# An antibody Fv against a bacterial cold shock protein

The target was a cold shock protein from Pseudomonadota: MFFLFGANDVALGTVKWFNPTKGYGFIAPDDGGNDVFVHISAVEKAGYTSLVEGAKVSYELVMNRSGKQAAENLRLG

The starting antibody Fv had these variable domains: VH: EVQLVESGGGLVQPGGSLRLSCAASGFLSSSDEIHWVRQAPGKGLEWVASIDLLLGDTYYADSVKGRFTISADTSKNTAYLQMNSLRAEDTAVYYCARQRLYPPSDTDNEYWGQGTLVTVSS VL: DIQMTQSPSSLSASVGDRVTITCRASQSIINLLAWYQQKPGKAPKLLIYSASKLQSGVPSRFSGSRSGTDFTLTISSLQPEDFATYYCQQGLNGIYTFGEGTKVEIK

Predicted starting complex, target first:
């Protein structure tokens, strides 16, 4: 299920797990919603090589052109 | 700059098989989705198949399910379309296209090849 | 399957005209609609994605809009290089469907 929100909405969450070899992971949103997919490309774009389980992170949930959602504009924090 | 080159098209009898290749000059990665789109002579575009390179998920148009198989070998920067049990209505120019899925941004995210002709005729 | 009904199938227009092409989806596809331009013997070229976002390098005379399941491509002032066939394409749930195409011809 996909939901719509503005591209500038910042959300907060906690890294649930991230596997840099597989190239993806998940963020548990602070608001209690479904886990958020994060691809290694967003991690690298933010200047990181990986995400550590339990790290606090801010992110934008963005829907791509195929209707798949992923975290983008990550900031650890 | 990514260039895509399709190959493997040709003349084949009904019931026959062909394997199309889509060679990318840049890297294919887990960020990408590869599509095959066909166009019969004088007709519009028809999506055929796609593969998500992260998990290898594949999707097919109903018109080709069970007959066509999409695959990719990222170590060779190449995608494939195996076409079995070919029919006259499969006659078309077959294009491959690369769409970047991740990150979801408006960067350089879509390239198409020139197409390869498949003719299915007795 | 989601069906895309594209209209008109063809139109004649002059340089400088405002041209409008529409697609209707048989069910909600959110904003997951793209517009493509194709010239004879060439691969399709992406113009608009996510209903209204202009692809890099595409002139600003092209625009897209959405009202529910109705989507519109507008060319504000038609140029000689814009005579082509245009396709909409939906991408919901990993299944892609093209409209039948609209041929834009010189009047």
């Amino acid at each position: 299920m996909f939901f719509l929100f503005g591209a500038n909405d910042v959300a907060l969450g906690t890294v649930k797990w991230f596997n840099p070899t597989k190239g993806y992971g998940f963020i548990a949103p602070d608001d209690g919603g479904n886990d958020v997919f994060v691809h290694i490309s967003a991690v690298e774009k933010a200047g990181y090589t990986s995400l550590v389980e339990g790290a606090k992170v801010s992110y934008e949930l963005v829907m791509n052109r195929s209707g798949k959602q992923a975290a983008e504009n990550l900031r650890l924090g | 700059e990514v260039q895509l080159v399709e190959s493997g098209g040709g003349l084949v009898q009904p019931g026959g098989s062909l394997r199309l290749s889509c060679a990318a000059s840049g890297f294919l990665s887990s960020s990408d989705e590869i599509h095959w789109v066909r166009q019969a002579p004088g007709k519009g575009l028809e999506w055929v198949a796609s593969i998500d390179l992260l998990l290898g998920d594949t999707y097919y148009a109903d018109s080709v399910k069970g007959r066509f198989t999409i695959s990719a070998d990222t170590s060779k920067n190449t995608a494939y379309l195996q076409m079995n049990s070919l029919r006259a209505e499969d006659t078309a120019v077959y294009y491959c296209a690369r769409q970047r899925l991740y990150p979801p941004s408006d960067t350089d995210n879509e390239y198409w090849g020139q197409g390869t002709l498949v003719t299915v005729s007795s | 399957d989601i069906q895309m009904t594209q209209s008109p199938s063809s139109l004649s227009a002059s340089v400088g005209d405002r041209v409008t092409i529409t697609c209707r989806a048989s069910q909600s596809i959110i904003n997951l609609l793209a517009w493509y331009q194709q010239k004879p013997g060439k691969a399709p070229k992406l113009l608009i994605y996510s209903a209204s976002k202009l692809q890099s390098g595409v002139p600003s005379r092209f625009s897209g809009s959405r009202s529910g399941t109705d989507f519109t491509l507008t060319i504000s002032s038609l140029q000689p290089e814009d005579f082509a066939t245009y396709y909409c394409q939906q991408g919901l749930n990993g299944i892609y469907t093209f409209g039948e195409g609209t041929k834009v011809e010189i009047k």

The site comprised an aromatic patch, including Y24, F37 and H39, and a strand–loop–strand segment from V62 to E72, with R65 and S66 in its loop. Binder residues carry the prefix H: (heavy chain) or L: (light chain) and are numbered sequentially along each chain; unprefixed residues belong to the target. All structures and outcomes reflect a model's prediction of the interface, and none was measured in a laboratory. Each mutant was compared with the parent sequence, the best design up to that point.

## CDR-H2 and the aromatic patch

The first mutant was H:L54I/H:L101F. In CDR-H2, H:L54 lay against Y24, F37 and H39, while the backbone of H:L101 in CDR-H3 hydrogen-bonded to N64. The pair was predicted to destabilize the complex. No reliable binding mode emerged. Branching nearer the backbone may have fitted the aromatic patch poorly, although the bulkier phenylalanine could equally have been responsible.

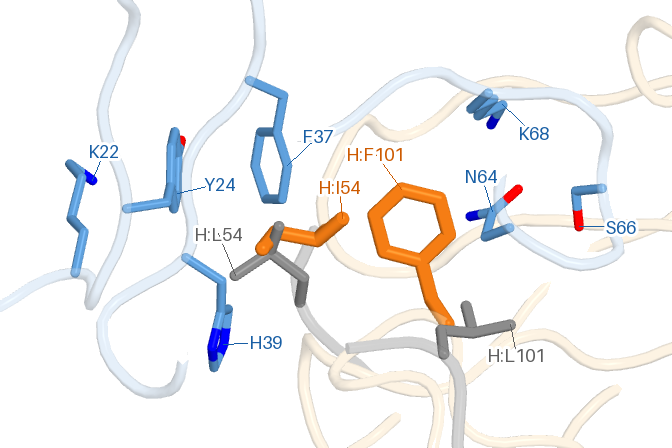
H:L54I/H:L101F near Y24, F37, H39 and N64, with old side chains in gray, new ones in orange and target residues in blue. Throughout, dashed lines are the polar contacts of just the one model drawn; the text goes by what most predictions agree on, which may be fewer bonds.

H:S30T/H:L54F altered the same leucine along with a CDR-H1 serine that hydrogen-bonded to H39. This too was predicted to be destabilizing, and the Fv could not be placed with confidence. Both replacements of H:L54 were hydrophobic, suggesting that shape mattered here, but neither was tested alone.

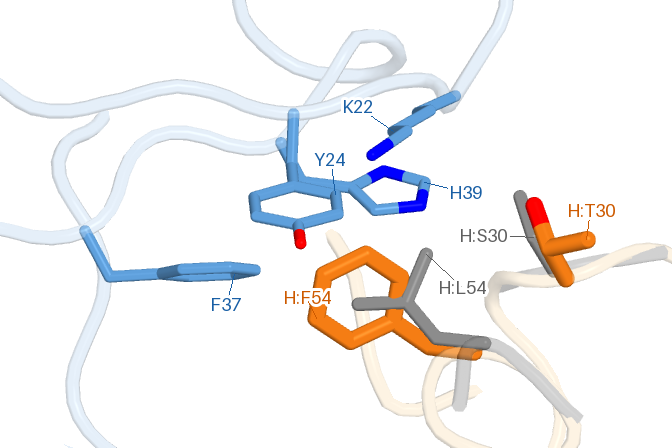
H:S30T/H:L54F laid onto the parent's pose, near K22, Y24, F37 and H39.

## The CDR3 loops and the margins of the site

In H:Q99I/H:P104I/L:G91N, the original glutamine rested on R65, the proline contacted V62, N64 and A70, and the CDR-L3 glycine only grazed S66. The combination was predicted to stabilize the complex and became the parent sequence. H:I99 still lay against R65, and L:N91 added a hydrogen bond to that residue's backbone. H:I104 merely brushed S41, E44 and K45, while H:Y102 lost contact with A70. The new bond, from an amide where there had been no side chain, offered a plausible explanation, though the three contributions could not be separated.

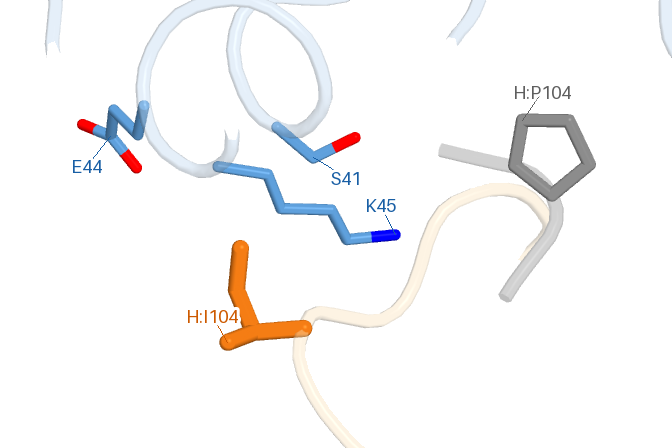
H:P104I near S41, E44 and K45, with the old binder laid onto the new pose.

H:S31D/L:L32N replaced a serine at the fringe of H39 and a CDR-L1 leucine resting on G67. Predicted stability was essentially unchanged, and the parent was retained. H:D31 settled against H39, whereas L:N32 only skimmed M63, N64 and G67. H:L101 gained contact with S66 and H:Y102 packed against and hydrogen-bonded to N64, but L:Y96 lost its bond to S66. Gains and losses may have cancelled.

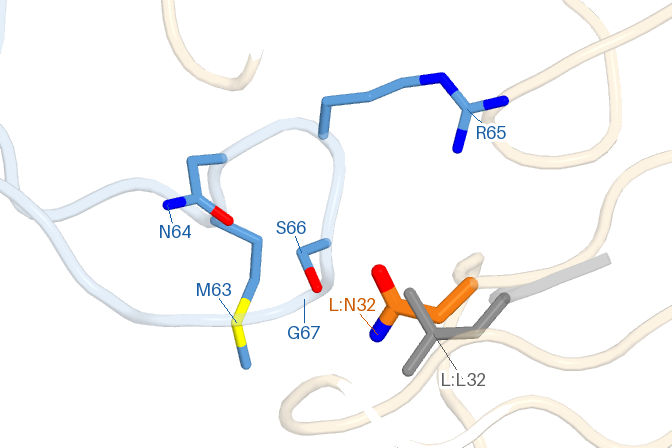
L:L32N beside the target segment from M63 to G67.

H:S30H/H:I99Y enlarged a serine now only loosely touching K22 and H39, and the isoleucine lying on R65. The model predicted a less stable complex. H:H30 packed against K22 and hydrogen-bonded to its backbone, and H:Y102 again engaged N64. However, H:Y99 found no consistent partner, and the salt bridge from H:E110 to R65 disappeared. Losing hold of R65 probably outweighed the additions.

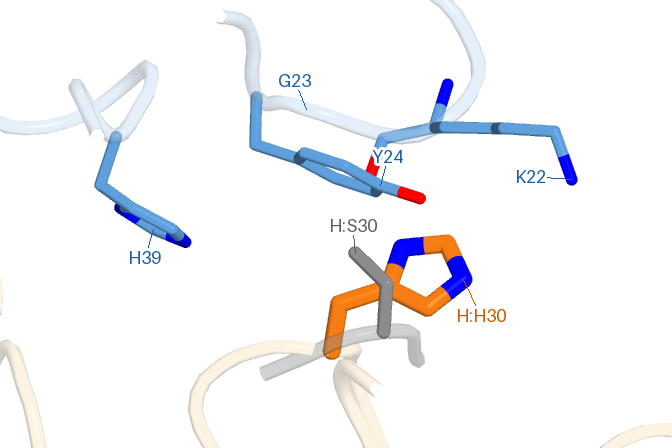
H:S30H with K22, G23, Y24 and H39.

## CDR-H3 against F37 and H39

H:Y102T/H:I104D changed the tyrosine lying on F37 and H39 and the isoleucine near S41, E44 and K45. Strong destabilization was predicted, with no dependable placement of the Fv. Threonine could hardly have covered the surface that a tyrosine ring did, and the aspartate introduced a charge close to both acidic and basic target residues.

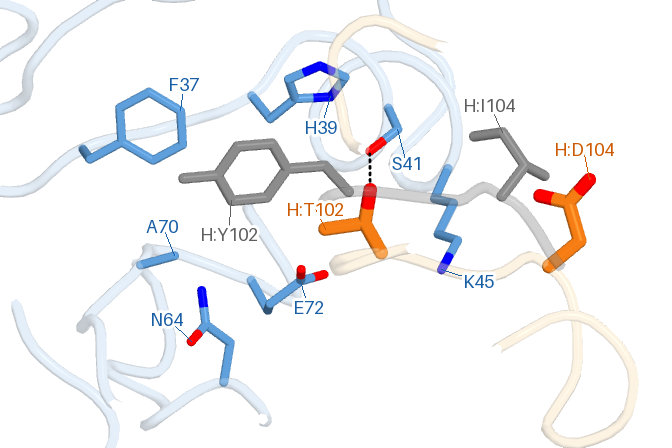
H:Y102T/H:I104D near F37, H39, S41 and K45.

H:Y102T/L:L32Q combined the same removal of the ring from F37 and H39 with a change to the leucine on G67. Again the complex was predicted to be much less stable, and its geometry was uncertain. Since a similar amide at L:32 had been tolerated alongside H:S31D, the shared tyrosine mutation was the likelier cause.

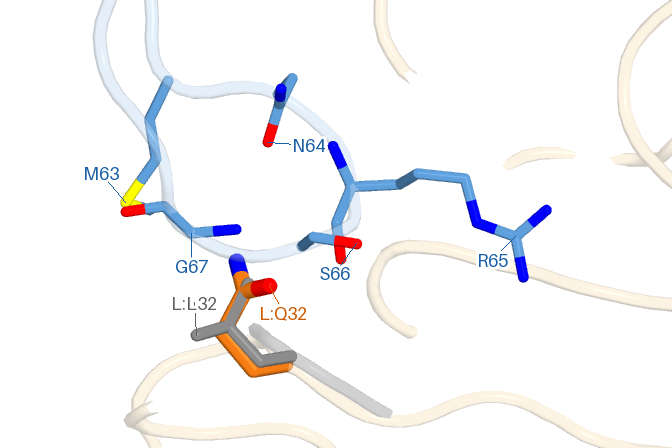
L:L32Q laid onto the parent's pose, beside M63 to G67.

H:L101I/H:Y102S altered that tyrosine and the adjacent leucine, which lightly touched N64, S66 and K68. The mutations were predicted to destabilize the complex severely. No credible arrangement was obtained. Serine, like threonine, retained a hydroxyl, so that group alone appeared unable to stand in for the ring.

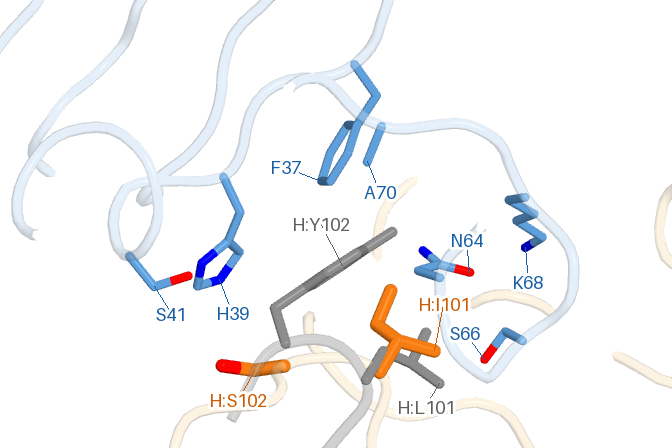
H:L101I/H:Y102S near F37, H39, N64, S66 and K68.

H:Y102R/H:E110D exchanged the ring on F37 and H39 for arginine and shortened the glutamate paired with R65. A large predicted loss of stability followed, again without a trustworthy binding mode. Arginine can stack on aromatic residues, but may have been too flexible and polar here. Aspartate may also have fallen short of R65.

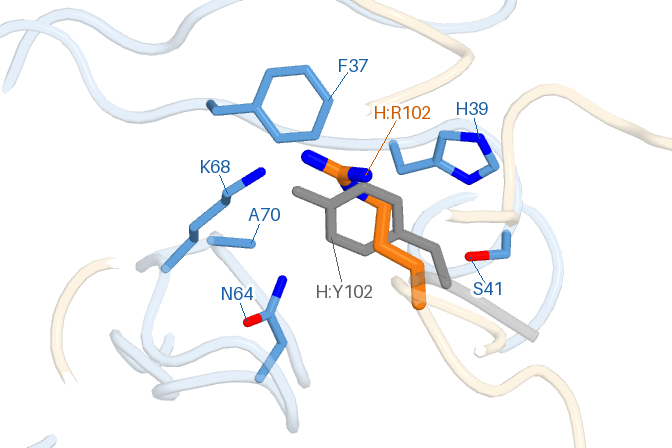
H:Y102R near F37, H39, S41 and N64.

## Contacts around R65 and H39

H:S30R/H:N109S/L:N31A involved the serine near K22 and H39, an asparagine hydrogen-bonded to R65, and another that grazed M63. Together they were predicted to destabilize the complex. H:R30 lay against K22, H:S109 preserved the bond to R65, and H:Y102 bonded to N64. L:A31 made no lasting contact, and L:Y49 came away from R65. Weaker packing on R65 or the proximity of two positive charges may have been costly. Every enlargement of H:S30 had accompanied a setback, though always with other mutations.

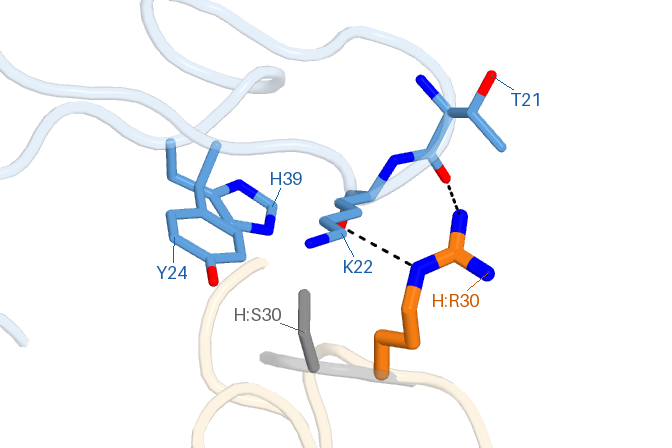
H:S30R with T21, K22, Y24 and H39.

H:L101Y/H:I104M/H:E110D changed two lightly engaged residues, the leucine near N64, S66 and K68 and the isoleucine near S41, together with the glutamate bridging to R65. The prediction was for marked destabilization. With no reliable structure, the contacts offered no explanation, although H:E110D had now appeared in two much poorer mutants.

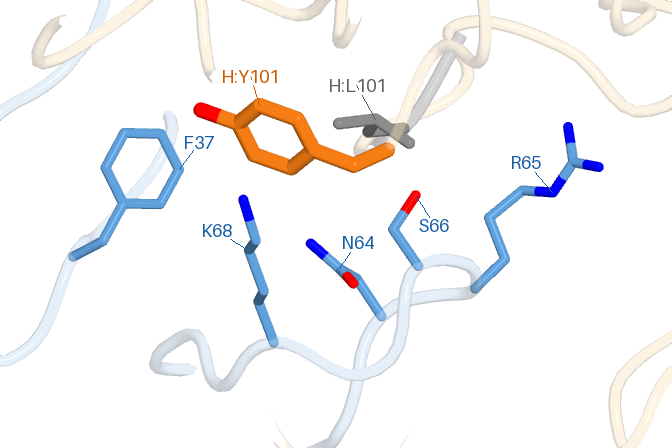
H:L101Y near F37, N64, R65, S66 and K68.

H:S31D/L:Y49E revisited the serine bordering H39 and replaced a framework tyrosine resting on R65. These mutations were predicted to stabilize the complex and were carried forward. The Fv shifted, with H:D31 hydrogen-bonding to H39 and L:E49 forming a salt bridge to R65. H:L55 reached F37, H:L101 met S66, and L:N93 made a backbone-to-backbone hydrogen bond with G67. The bonds from H:N109 to R65 and L:Y96 to S66 were lost. Because H:S31D had brought no net gain with L:L32N, charge pairing at R65 was an attractive explanation, although both acids may have contributed.

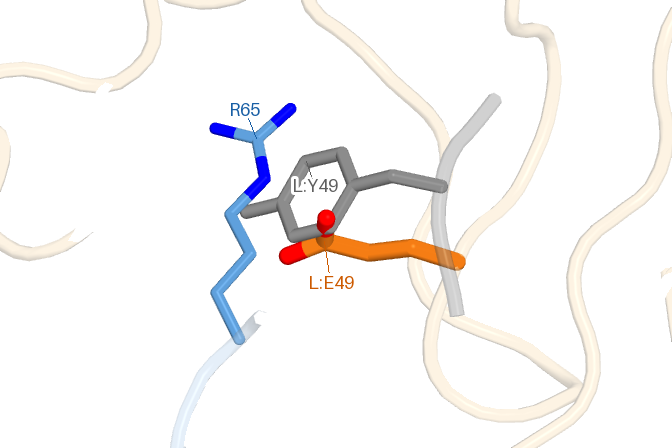
L:Y49E beside R65.

In the new parent, H:Y102 lay on H39 and hydrogen-bonded to N64, L:E49 paired with R65, and L:G94 bonded to S66 through the two backbones. Changing all three, in H:Y102H/L:E49W/L:G94H, was predicted to destabilize the complex greatly. H:H102 still contacted H39 but lacked the N64 bond, L:W49 offered R65 only packing, and L:H94 rested on K68. The H:L55–F37 contact and L:N93–G67 bond vanished, and H:S30 replaced H:D31 as the hydrogen-bonding partner of H39. Packing apparently could not compensate for the lost polar interactions.

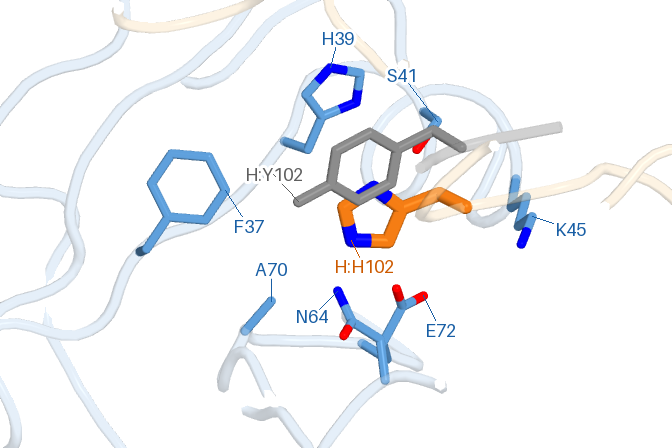
H:Y102H near F37, H39, S41 and N64.

H:Y59L/H:E110W/L:N91E replaced a tyrosine lying on K68 and two partners of R65, the bridging glutamate and the asparagine bonded to its backbone. The predicted complex was far less stable and had no well-defined geometry. Tryptophan removed a complementary charge, while glutamate could not donate a hydrogen bond as the amide could, so R65 may have lost two anchors at once.

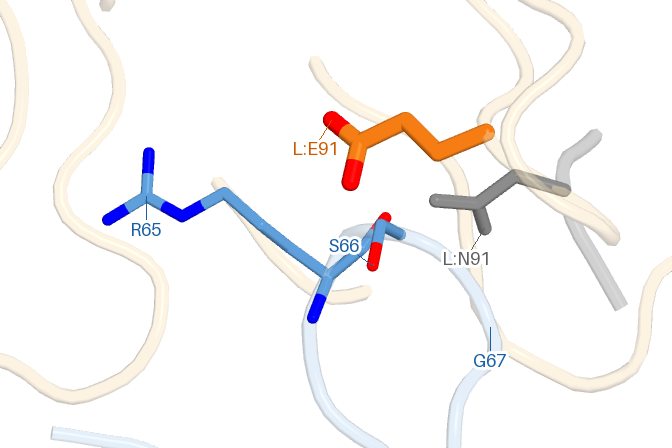
L:N91E near R65, S66 and G67.

H:D31R/H:Y59R/H:Y102K substituted basic residues for the aspartate bonded to H39, the tyrosine on K68, and the tyrosine engaging H39 and N64. Severe destabilization was predicted, and the binding mode was unresolved. Added positive charge was probably ill suited to a site containing K22, R65 and K68, and the ring at H:102 was again missing.

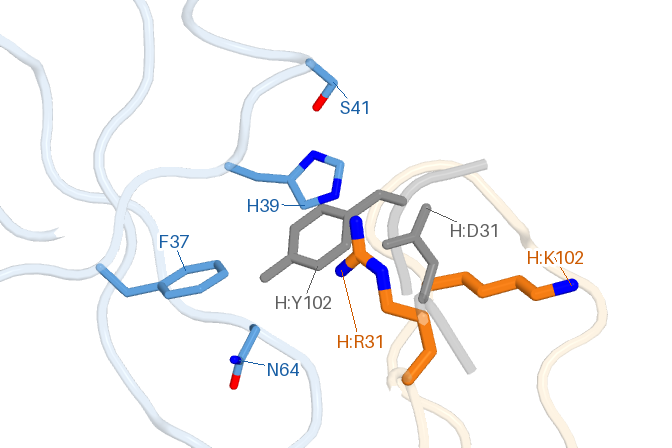
H:D31R and H:Y102K near F37, H39, S41 and N64.

H:N109P/L:Y96H changed two residues now only marginally engaged, the asparagine with R65 and the tyrosine with R65 and S66. The pair was predicted to stabilize the complex substantially and was retained. H:P109 had no persistent target contact, and L:H96 only brushed S66. Elsewhere in CDR-H3, H:P103 came against S41, and H:I104 against V62 and N64. The benefit therefore seemed indirect: proline may have restrained the loop, or the smaller histidine may have given it room to settle.

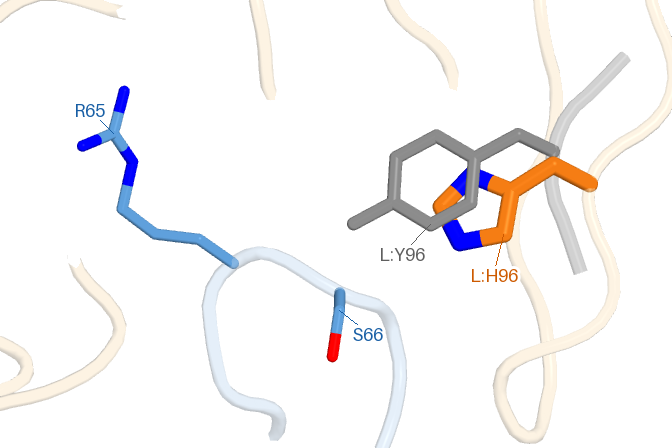
L:Y96H near R65 and S66.

## Requirements of the interface

This last mutant was the best design overall: VH: EVQLVESGGGLVQPGGSLRLSCAASGFLSSDDEIHWVRQAPGKGLEWVASIDLLLGDTYYADSVKGRFTISADTSKNTAYLQMNSLRAEDTAVYYCARIRLYPISDTDPEYWGQGTLVTVSS VL: DIQMTQSPSSLSASVGDRVTITCRASQSIINLLAWYQQKPGKAPKLLIESASKLQSGVPSRFSGSRSGTDFTLTISSLQPEDFATYYCQQNLNGIHTFGEGTKVEIK

It carried H:S31D/H:Q99I/H:P104I/H:N109P/L:Y49E/L:G91N/L:Y96H and was predicted to form a far more stable complex than the starting Fv, with a confidently modelled interface.

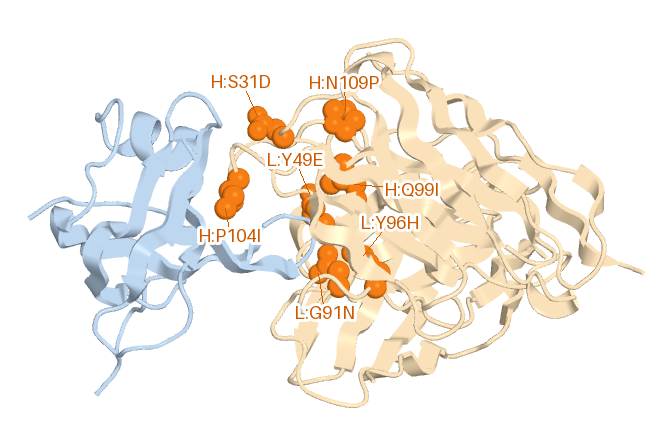
The final complex, with the target in pale blue, the binder in pale orange and side chains differing from the start as orange spheres.

The predictions favored covering the aromatic patch with leucines at H:54 and H:55, on Y24 and F37, and a tyrosine at H:102 that contacted F37 and H39 while hydrogen-bonding to N64. H:D31 supplied a polar partner for H39, and H:I104 a hydrophobic surface against V62, N64 and E72.

At the R65 loop, they favored complementary charge and backbone recognition. L:E49 paired with R65, H:I99 and H:L101 packed against it, and L:N91 hydrogen-bonded to its backbone. H:E33 and H:D52 formed salt bridges with K68, on which H:Y59 also rested. Proline at H:109 and histidine at L:96 were favored together despite little direct contact.

The clearest change to avoid was replacing H:Y102, since all five alternatives appeared in mutants with much lower predicted stability. Replacing H:L54, H:L101 or H:E110, enlarging H:S30, and adding positive charge were also disfavored, although the H:E110 salt bridge was not among the final contacts. Because every mutant combined mutations, these preferences remained inferences about individual positions.